Designing an antibody against the GOLD domain of yeast P24B

The target is the GOLD domain of endosomal protein P24B from Saccharomyces cerevisiae: RRCFFEDLSKGDELSISFQFGDRNPQSSSQLTGDFIIYGPERHEVLKTVRDTSHGEITLSAPYKGHFQYCFLNENTGIETKDVTFNIHG

The starting binder is an antibody Fv: VH: QVQLVQSGAEVKKPGASVKVSCKASGYNFTGQFLHWVRQAPGQGLEWMGYILAKEDDRKYNEKFKGKATMTSDTSASTAYMELSSLRSDDTAVYYCARDLGYTFIFGYWGQGTTVTVSS VL: DIVMTQSPSTLSASVGDRVTITCKASQSIDDDLAWYQQKPGKAPKLLISDATSLQSGVPSRFSGSGSGTEFTLTISSLQPDDFATYFCQQDDSSILTFGQGTKLEIK

This is the structural model for those sequences.
């Protein structure tokens, strides 16, 4: 589980593009996982994307604060928990 | 203060179904994950899945897909779990739980609902 | 699924003893581990989050340590209220798993 933080002002746009790790060379399966955005107040969940290998999310910050976003791998037995992402404020 | 209050014990015959309720108070019900955890008699704990009412989002442990159906009623701040085609090995205590946020670690638990499946 | 293996399965001890319970993960889970206490007929109670973080209201005689694949729960001086079953749980994966439990009994 990997979590990151962003300090945002009300109306700031958070755009996240992400992809879970490389394919297992022994399999044609793509790595999958979950992505969650939490707001600054009482850890309220603002957005979820689950059971996916990749995604793109745009969120306008509803209020000022310390926003947190987390990536959780679903696949087990894989030592590398890689996520590639790009953030625009 | 956060509270999770579950429906009472149930005794069912094989082949029947049961719907367990979990009424939440003291927090914004739609903005937090609500999890279900099973404990068979004398056994450990098994995570069954979660629901997030805000996004109409559900995740099931594969072991319980087709057995369990999780739903919610936002106006009543209540989560439900229905177990179908009951067998004797579905006999367990079923807990609802809420995580701490940022993690899937359970800081708040319902009192448990005992479901007994017998002939 | 990440397999969580606790040892021992049962532990007998006396009031005042120092007690250590071990939890092993089948792969690295960093510090994404919780410890719970459960008494008969009761829901589990969270003791420790993130391997080492003691929850509010939990006595300071409880402590957690470890990272990666090996974790311990320690009770520094056992009290009568501490006889219970203890579970570890990982939240590193989106598929959550618990250890099988360690029953702590009075000697």
């Amino acid at each position: 589980r990997r979590c990151f933080f962003e300090d945002l002002s009300k109306g700031d746009e958070l755009s996240i593009s992400f992809q879970f790790g490389d394919r297992n060379p022994q399999s044609s399966s793509q790595l999958t996982g979950d992505f969650i955005i939490y707001g600054p107040e009482r850890h309220e969940v603002l957005k979820t994307v689950r059971d996916t290998s990749h995604g793109e999310i745009t969120l306008s910050a509803p209020y000022k604060g310390h926003f947190q976003y987390c990536f959780l791998n679903e696949n087990t037995g894989i030592e590398t928990k890689d996520v590639t992402f790009n953030i625009h404020g | 203060q956060v509270q999770l209050v579950q429906s009472g014990a149930e005794v069912k015959k094989p082949g029947a179904s049961v719907k367990v309720s979990c009424k939440a108070s003291g927090y914004n019900f739609t903005g937090q994950f609500l999890h279900w955890v099973r404990q068979a008699p004398g056994q450990g704990l098994e995570w069954m899945g979660y629901i997030l009412a805000k996004e109409d989002d559900r995740k099931y442990n594969e072991k319980f897909k087709g057995k369990a159906t999780m739903t919610s009623d936002t106006s009543a701040s209540t989560a439900y779990m229905e177990l179908s085609s009951l067998r004797s090995d579905d006999t367990a205590v079923y807990y609802c739980a809420r995580d701490l946020g940022y993690t899937f670690i359970f800081g708040y638990w319902g009192q448990g609902t005992t479901v007994t499946v017998s002939s | 699924d990440i397999v969580m293996t606790q040892s021992p399965s049962t532990l007998s001890a006396s009031v005042g003893d120092r007690v250590t319970i071990t939890c092993k993960a089948s792969q690295s889970i960093d510090d994404d581990l919780a410890w719970y206490q459960q008494k008969p007929g009761k829901a589990p109670k969270l003791l420790i989050s993130d391997a080492t973080s003691l929850q509010s209201g939990v006595p300071s005689r409880f402590s957690g340590s470890g990272s990666g694949t090996e974790f311990t729960l320690t009770i520094s001086s056992l009290q009568p209220d501490d006889f219970a079953t203890y579970f570890c749980q990982q939240d590193d994966s989106s598929i959550l798993t618990f250890g099988q439990g360690t029953k702590l009994e009075i000697k």

Numbering is sequential along each chain. Binder residues carry VH or VL, and all others are the target's. The site centres on strands bearing I36, Y38 and L72, with V45 in a neighbouring loop. It is also rich in charge, both positive (R1, R50, K81) and negative (D34, E44, D51, E74, E79).

Structures and binding outcomes alike are computer predictions, not measurements. Each round makes one or more swaps in the best design so far and is compared with it.

1. How does VH Y102->L look for binding? Mildly promising: predicted binding improves slightly, and the swap is kept. In CDR-H3, leucine lies against Y38, H43 and Q68 as tyrosine did, and its backbone still hydrogen-bonds to R1. This patch apparently does not need an aromatic ring. Elsewhere, VL D32 gains a hydrogen bond to the R1 backbone.

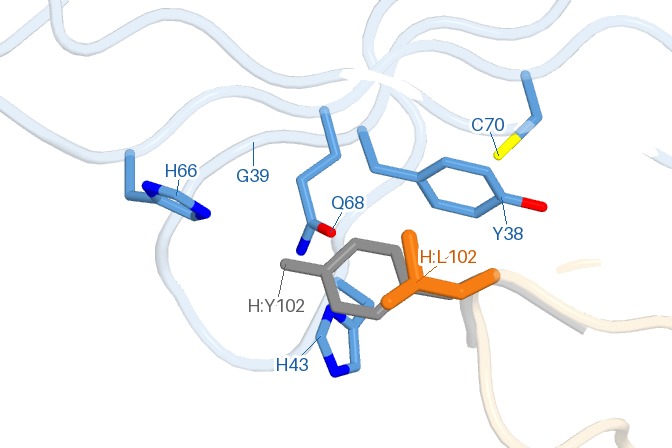
VH Y102->L near Y38, H43 and Q68, with the old side chain gray, the new one orange and target residues blue. Here and below, any dashes link polar atoms that lie close in one sampled model; some don't hold up in repeat predictions, and the text doesn't count them.

2. Would you expect VH Q32->Y, VH D56->N and VH L102->Y to destabilise the complex? Yes, it is predicted to be slightly less stable, so none is kept. VH Y32 in CDR-H1 adds packing against E44, while VH 56 has no lasting contact either way. VH Y102 shifts toward C3, F5 and C70, giving up Y38 and the bond to R1, and VH K54 loses its salt bridge to E44. These losses may outweigh the gains.

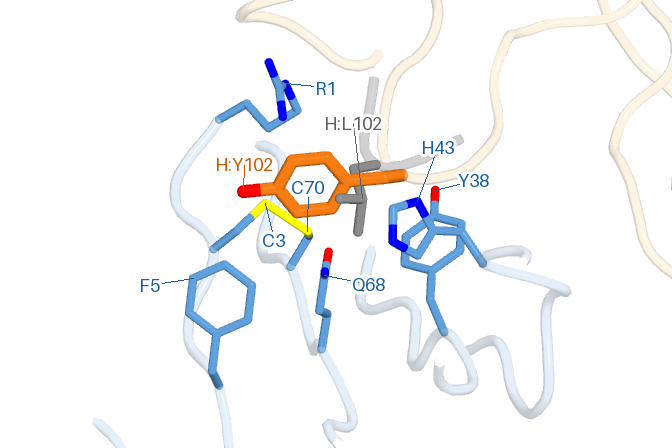
VH L102->Y with C3, F5, Y38, H43 and C70.

3. Which way do VH L102->Y and VL D92->Y shift affinity? Downward: predicted affinity drops, and both are discarded. VH Y102 keeps the leucine's contacts. In CDR-L3, VL Y92 rests against K81 and hydrogen-bonds to it, but lacks the aspartate's side-chain bond to the R1 backbone. Either swap could contribute.

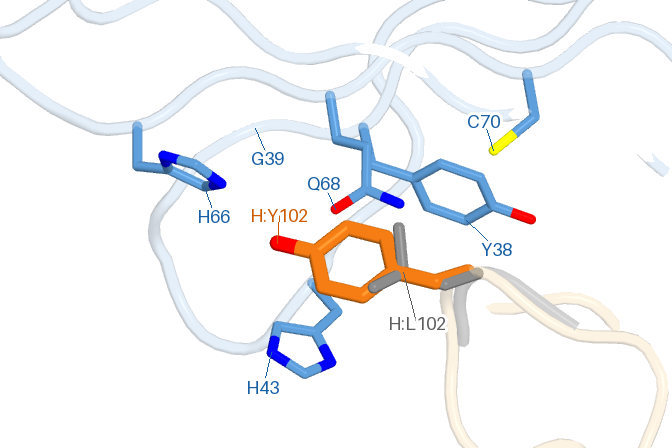
VH L102->Y beside Y38, H43 and Q68.

4. How do VH Q32->Y, VH L102->Y and VH F104->L look for binding? Promising: predicted binding improves, and all three are carried forward. VH Y32 keeps the hydrogen bond to the R42 backbone and adds packing against E44, which VH N28 also engages. VH 102 keeps its partners. In CDR-H3, VH L104 only grazes Y38 and L72, whereas phenylalanine pressed against I36 and L72. Comparison with round 2 hints that this leucine helps, though its thinner contacts do not explain why.

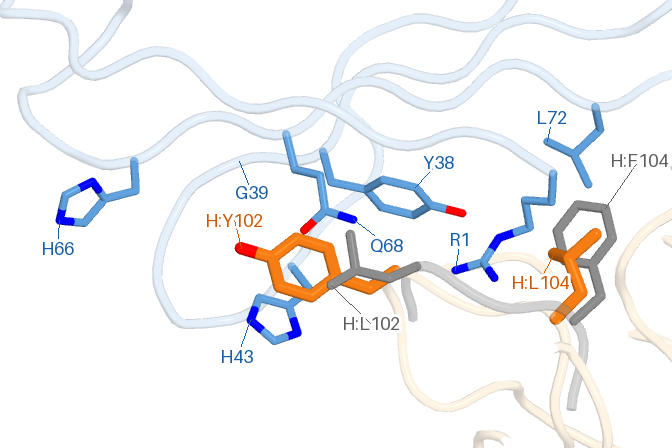
VH L102->Y and VH F104->L with Y38, H43, Q68 and L72.

5. Would you expect VH R58->K and VH Y102->L to destabilise the complex? No, the modelled complex is more stable, and both swaps join the best design so far. VH 58 in CDR-H2 still bonds to R50 through its backbone, and VH 102 still meets R1, Y38, H43 and Q68. The result agrees with round 1, but the unchanged contacts offer no reason for it.

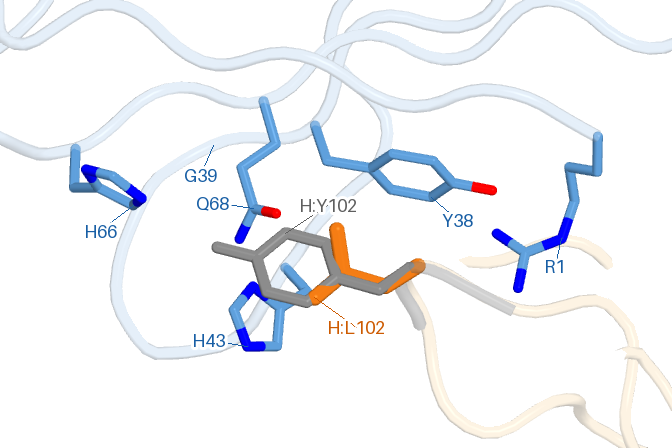
VH Y102->L with R1, Y38, H43 and Q68.

6. In which direction do VH Y32->Q, VH K58->D and VL Q27->F move affinity? Slightly downward in the prediction, so they are set aside. VH Q32 gives up the packing against E44, while VH D58 retains the backbone bond to R50. In CDR-L1, VL F27 lies against T76 and G77, but its ring cannot make glutamine's hydrogen bond to the G77 backbone. Either loss might account for the dip.

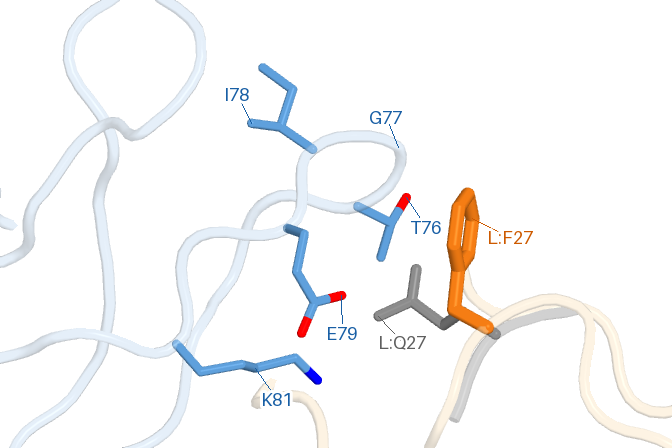
VL Q27->F beside T76, G77 and E79.

7. How does VH K54->L look for binding? Unremarkable: predicted binding is about the same, and lysine stays. This CDR-H2 residue has already lost its starting salt bridge to E44. Both side chains merely brush V45 and L46, so there seems little to gain or lose.

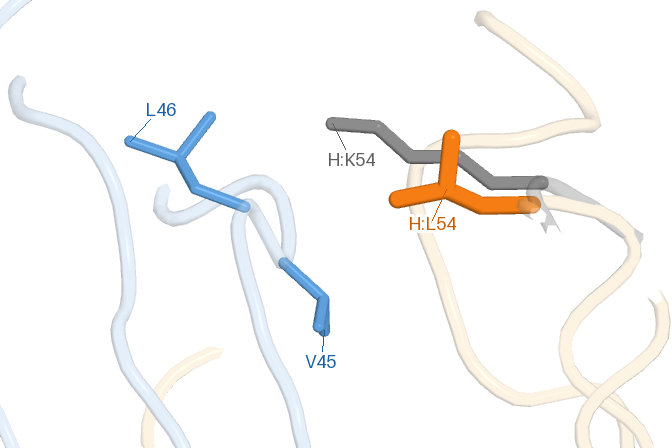
VH K54->L next to V45 and L46.

8. Would you expect VH Y32->N and VL S94->L to destabilise the complex? Yes, predicted stability falls sharply, and neither is kept. VH N32 loses the bond to R42 and scarcely reaches E44. In CDR-L3, VL L94 touches D34, R50 and L72, but the backbone pairing with N73 disappears, as does the salt bridge from VH K59 to D34. The bulkier leucine may disturb this polar network, although the swaps' effects cannot be separated.

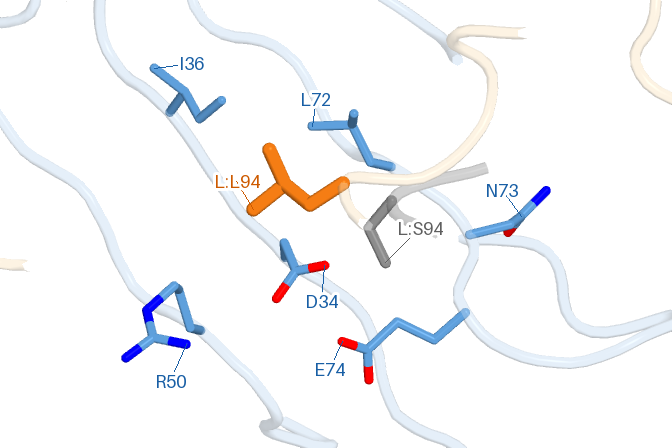
VL S94->L among D34, R50, L72 and N73.

9. Where do VH K58->T, VH L102->Y and VH T103->P send affinity? Downward: computed affinity drops, and the swaps are dropped too. VH T58 keeps the backbone bond to R50, and VH 103 in CDR-H3 remains a glancing contact. VH Y102 gains hydrogen bonds to H43 and Q68 but loses its backbone bond to R1. Proline restricts backbone shape, so it may be repositioning its neighbour.

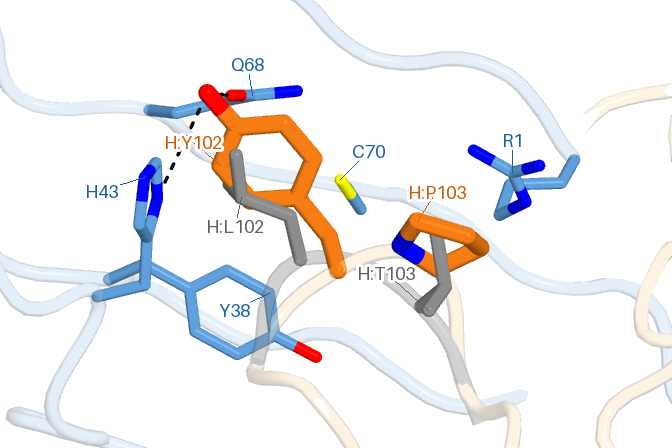
VH L102->Y and VH T103->P with R1, Y38, H43 and Q68.

10. How do VH G101->H and VL D92->Y look for binding? Very poor: predicted binding deteriorates greatly, and both are rejected. Where glycine hardly met the target, VH H101 in CDR-H3 nestles against Y38, H43 and Q68, hydrogen-bonding to the latter two. It seems to displace VH L102, which leaves H43 for C3, F5 and C70. Meanwhile, VL Y92 trades the aspartate's salt bridge with K81 for packing and a hydrogen bond.

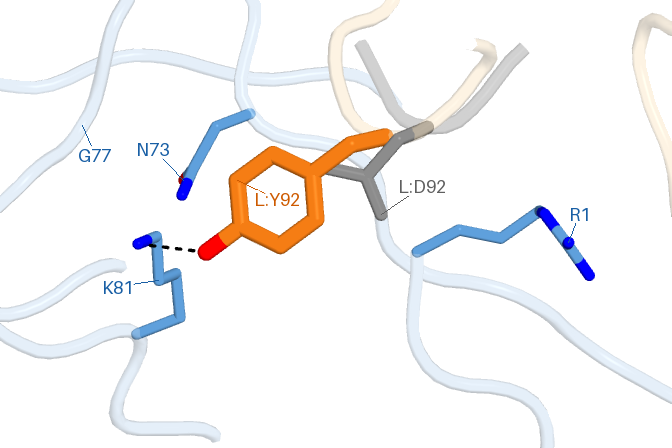
VL D92->Y with R1, N73, G77 and K81.

11. Would you expect VH K54->W, VH T103->Y and VL Q27->Y to destabilise the complex? No, modelled stability stays about level, and the best design so far stands. VH W54 only skims V45 and L46. VH Y103 leans on R1, but VL D91 loses its salt bridge there. VL Y27 lies against G77 and E79 without glutamine's hydrogen bond. New packing may roughly offset the lost polar contacts.

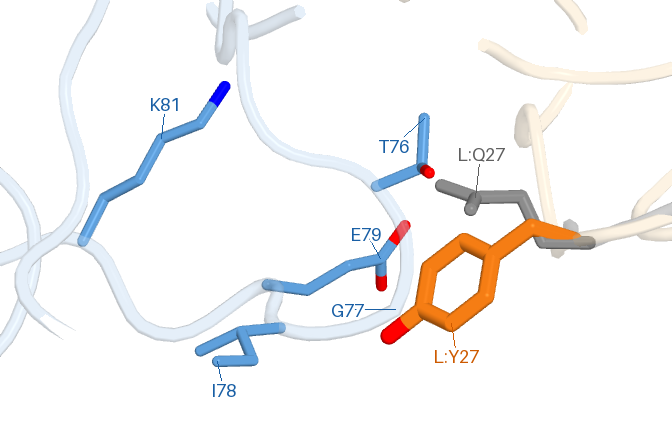
VL Q27->Y near T76, G77 and E79.

12. Which way do VH K58->R, VH L102->Y and VL D92->Y shift affinity? Downward: expected affinity falls, so none is retained. VH R58 keeps the backbone bond to R50, and VH Y102 adds a hydrogen bond to H43. VL Y92 reaches E79 and the T80 backbone, abandoning the aspartate's side-chain links to R1 and K81. That loss and the reversal of round 5 may both contribute.

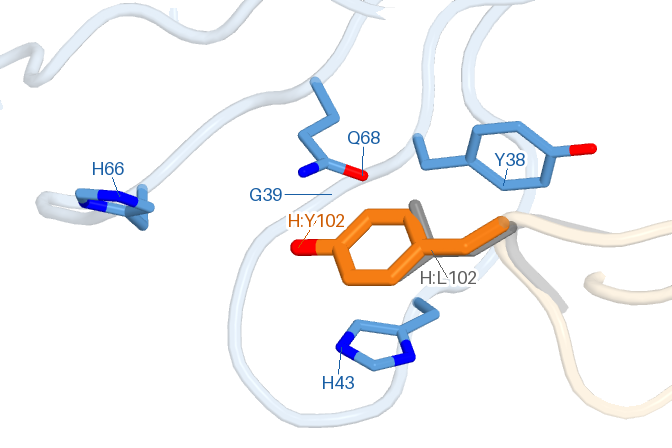
VH L102->Y alongside Y38, H43 and Q68.

13. How do VH F33->I and VL D92->Y look for binding? Very poor: modelled binding is far weaker, and both are discarded. In CDR-H1, VH F33 spans I36 and V45, whereas isoleucine reaches only V45. VL Y92 again lacks the side-chain links to R1 and K81. Weakening a hydrophobic contact and a charged one together plausibly explains the large drop.

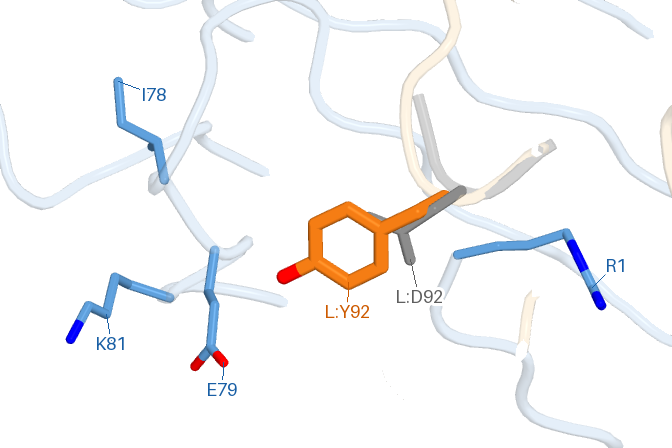
VL D92->Y with R1, E79 and K81.

14. Would you expect VH K58->D and VL D91->W to destabilise the complex? No, predicted stability hardly changes, and neither is adopted. VH D58 adds a salt bridge to R50, while VL W91 in CDR-L3 replaces a salt bridge to R1 with packing against it. The effects may cancel, or each may be small, since aromatic rings can also partner arginine well.

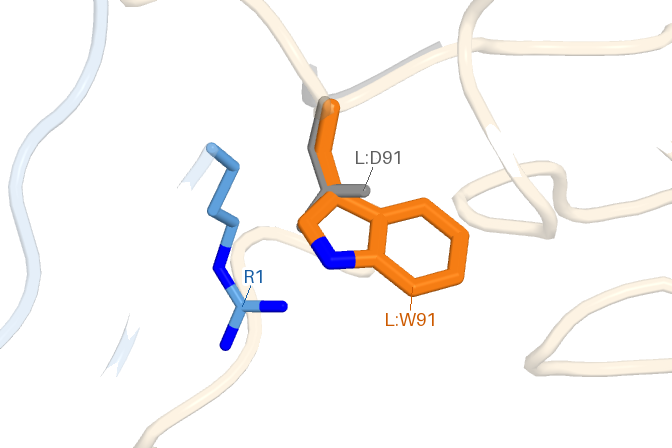
VL D91->W beside R1.

15. In which direction does VL I95->T move affinity? Neither: predicted affinity is about the same, and isoleucine stays. This CDR-L3 position exchanges packing against E74 for a hydrogen bond to it, while VL S93 loses its bond to the N73 backbone. Either a nonpolar or a small polar side chain appears acceptable here.

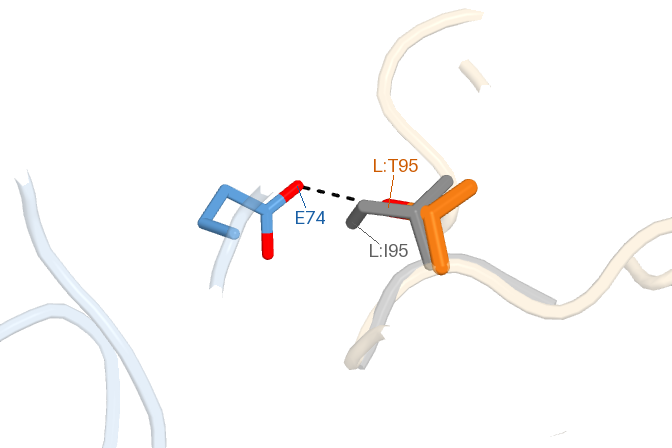
VL I95->T next to E74.

16. How do VH Y32->Q and VL D92->E look for binding? Poor: computed binding deteriorates, and neither is kept. VH Q32 loses the packing against E44. VL E92 preserves the negative charge and the bond to the R1 backbone, yet makes no salt bridge with K81. Side-chain length may therefore matter as well as charge, although either swap could cause the drop.

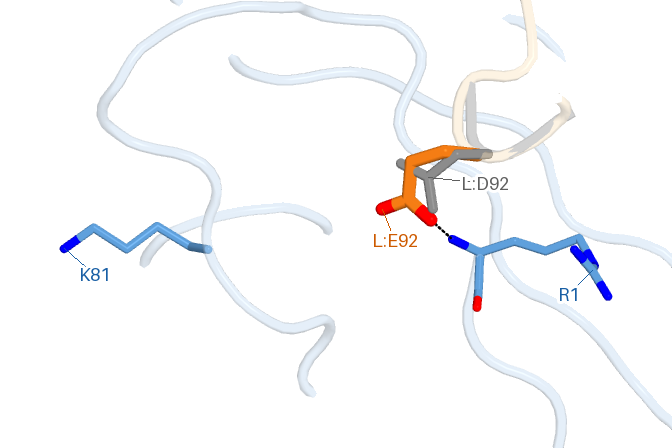
VL D92->E with R1 and K81.

17. Would you expect VL D92->Y alone to destabilise the complex? Yes, the complex is predicted to be less stable, so aspartate stays. Tyrosine pairs with R1 backbone to backbone, but the side-chain hydrogen bond and the K81 salt bridge are gone. Here the cost belongs to one swap. Together with round 16, it suggests that a short acidic side chain best fits between R1 and K81.

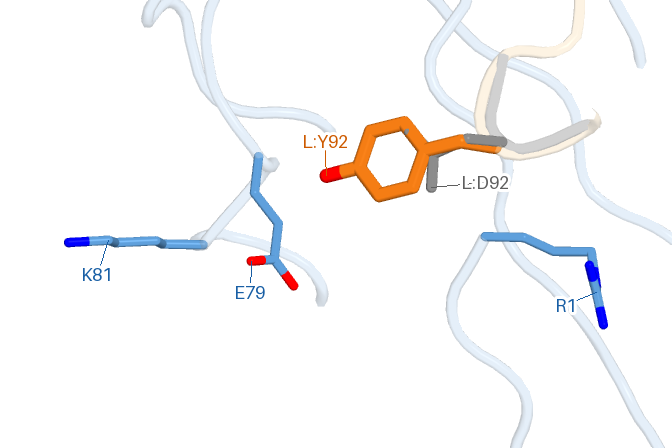
VL D92->Y near R1, E79 and K81.

18. Where do VH L102->Y, VL D92->Y and VL I95->T send affinity? Steeply downward in the prediction, and none is kept. VH Y102 holds the leucine's contacts, VL Y92 touches G77 but loses the aspartate's side-chain links, and VL T95 only grazes E74 and N75. Since the VL 95 swap was neutral alone and the VL 92 swap less costly alone, the changes may compound one another.

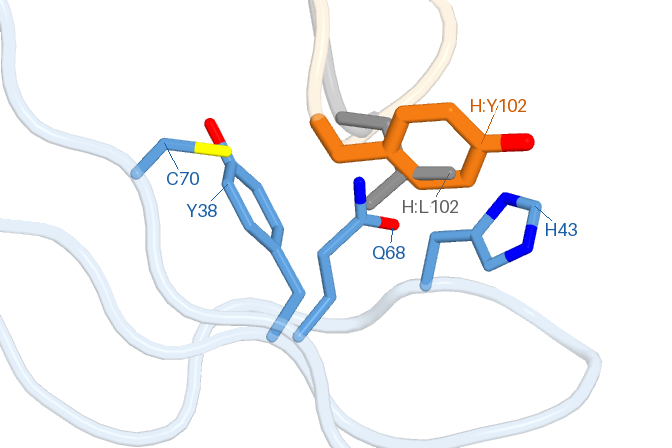
VH L102->Y with Y38, H43, Q68 and C70.

The best design overall comes from round 5. It differs from the start by VH Q32->Y, VH R58->K, VH Y102->L and VH F104->L, and is predicted to bind far better, with a confidently modelled interface.

Its sequence is: VH: QVQLVQSGAEVKKPGASVKVSCKASGYNFTGYFLHWVRQAPGQGLEWMGYILAKEDDKKYNEKFKGKATMTSDTSASTAYMELSSLRSDDTAVYYCARDLGLTLIFGYWGQGTTVTVSS VL: DIVMTQSPSTLSASVGDRVTITCKASQSIDDDLAWYQQKPGKAPKLLISDATSLQSGVPSRFSGSGSGTEFTLTISSLQPDDFATYFCQQDDSSILTFGQGTKLEIK

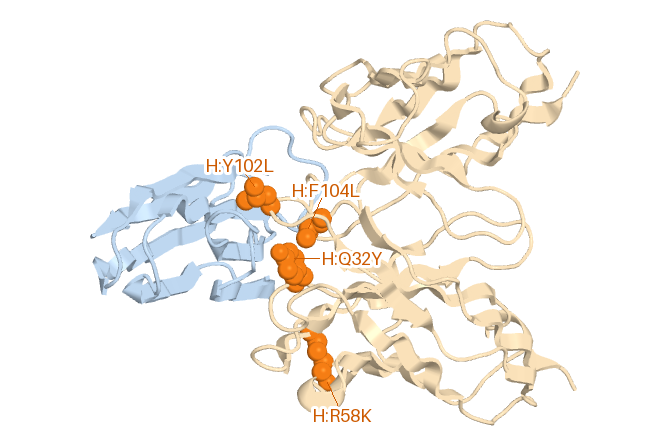
The final complex, with the target pale blue, the binder pale orange and side chains that differ from the start as orange spheres.

What does this target want from a binder? The predictions favor matching its charges: VL D32, VL D50 and VL D91 around R1, VH D57 against R50, and VH K59 among D34, D51 and E74. Most of these are never swapped, so their role is inferred from the structures. The firmest preference is for aspartate at VL 92, linking the R1 backbone to K81. Backbone pairings from VH G31 to V45 and from VL S94 to N73 add to this polar network.

For packing, the predictions favor phenylalanine at VH 33 across I36 and V45, tyrosine at VH 32 against E44, and leucine at VH 104, though that evidence comes from combined swaps. Leucine at VH 102 has a slight edge over tyrosine against Y38, H43 and Q68. VH 58 keeps its backbone bond to R50 with every side chain tried, while VH 54 and VL 95 each tolerate a single swap.

Above all, the predictions argue against tyrosine at VL 92. Less certainly, they discourage glutamate there, extra bulk at VL 94 or VH 101, proline at VH 103, and smaller side chains at VH 32 or VH 33. They favor preserving the existing hydrogen bonds and salt bridges over adding bulky contacts at their expense.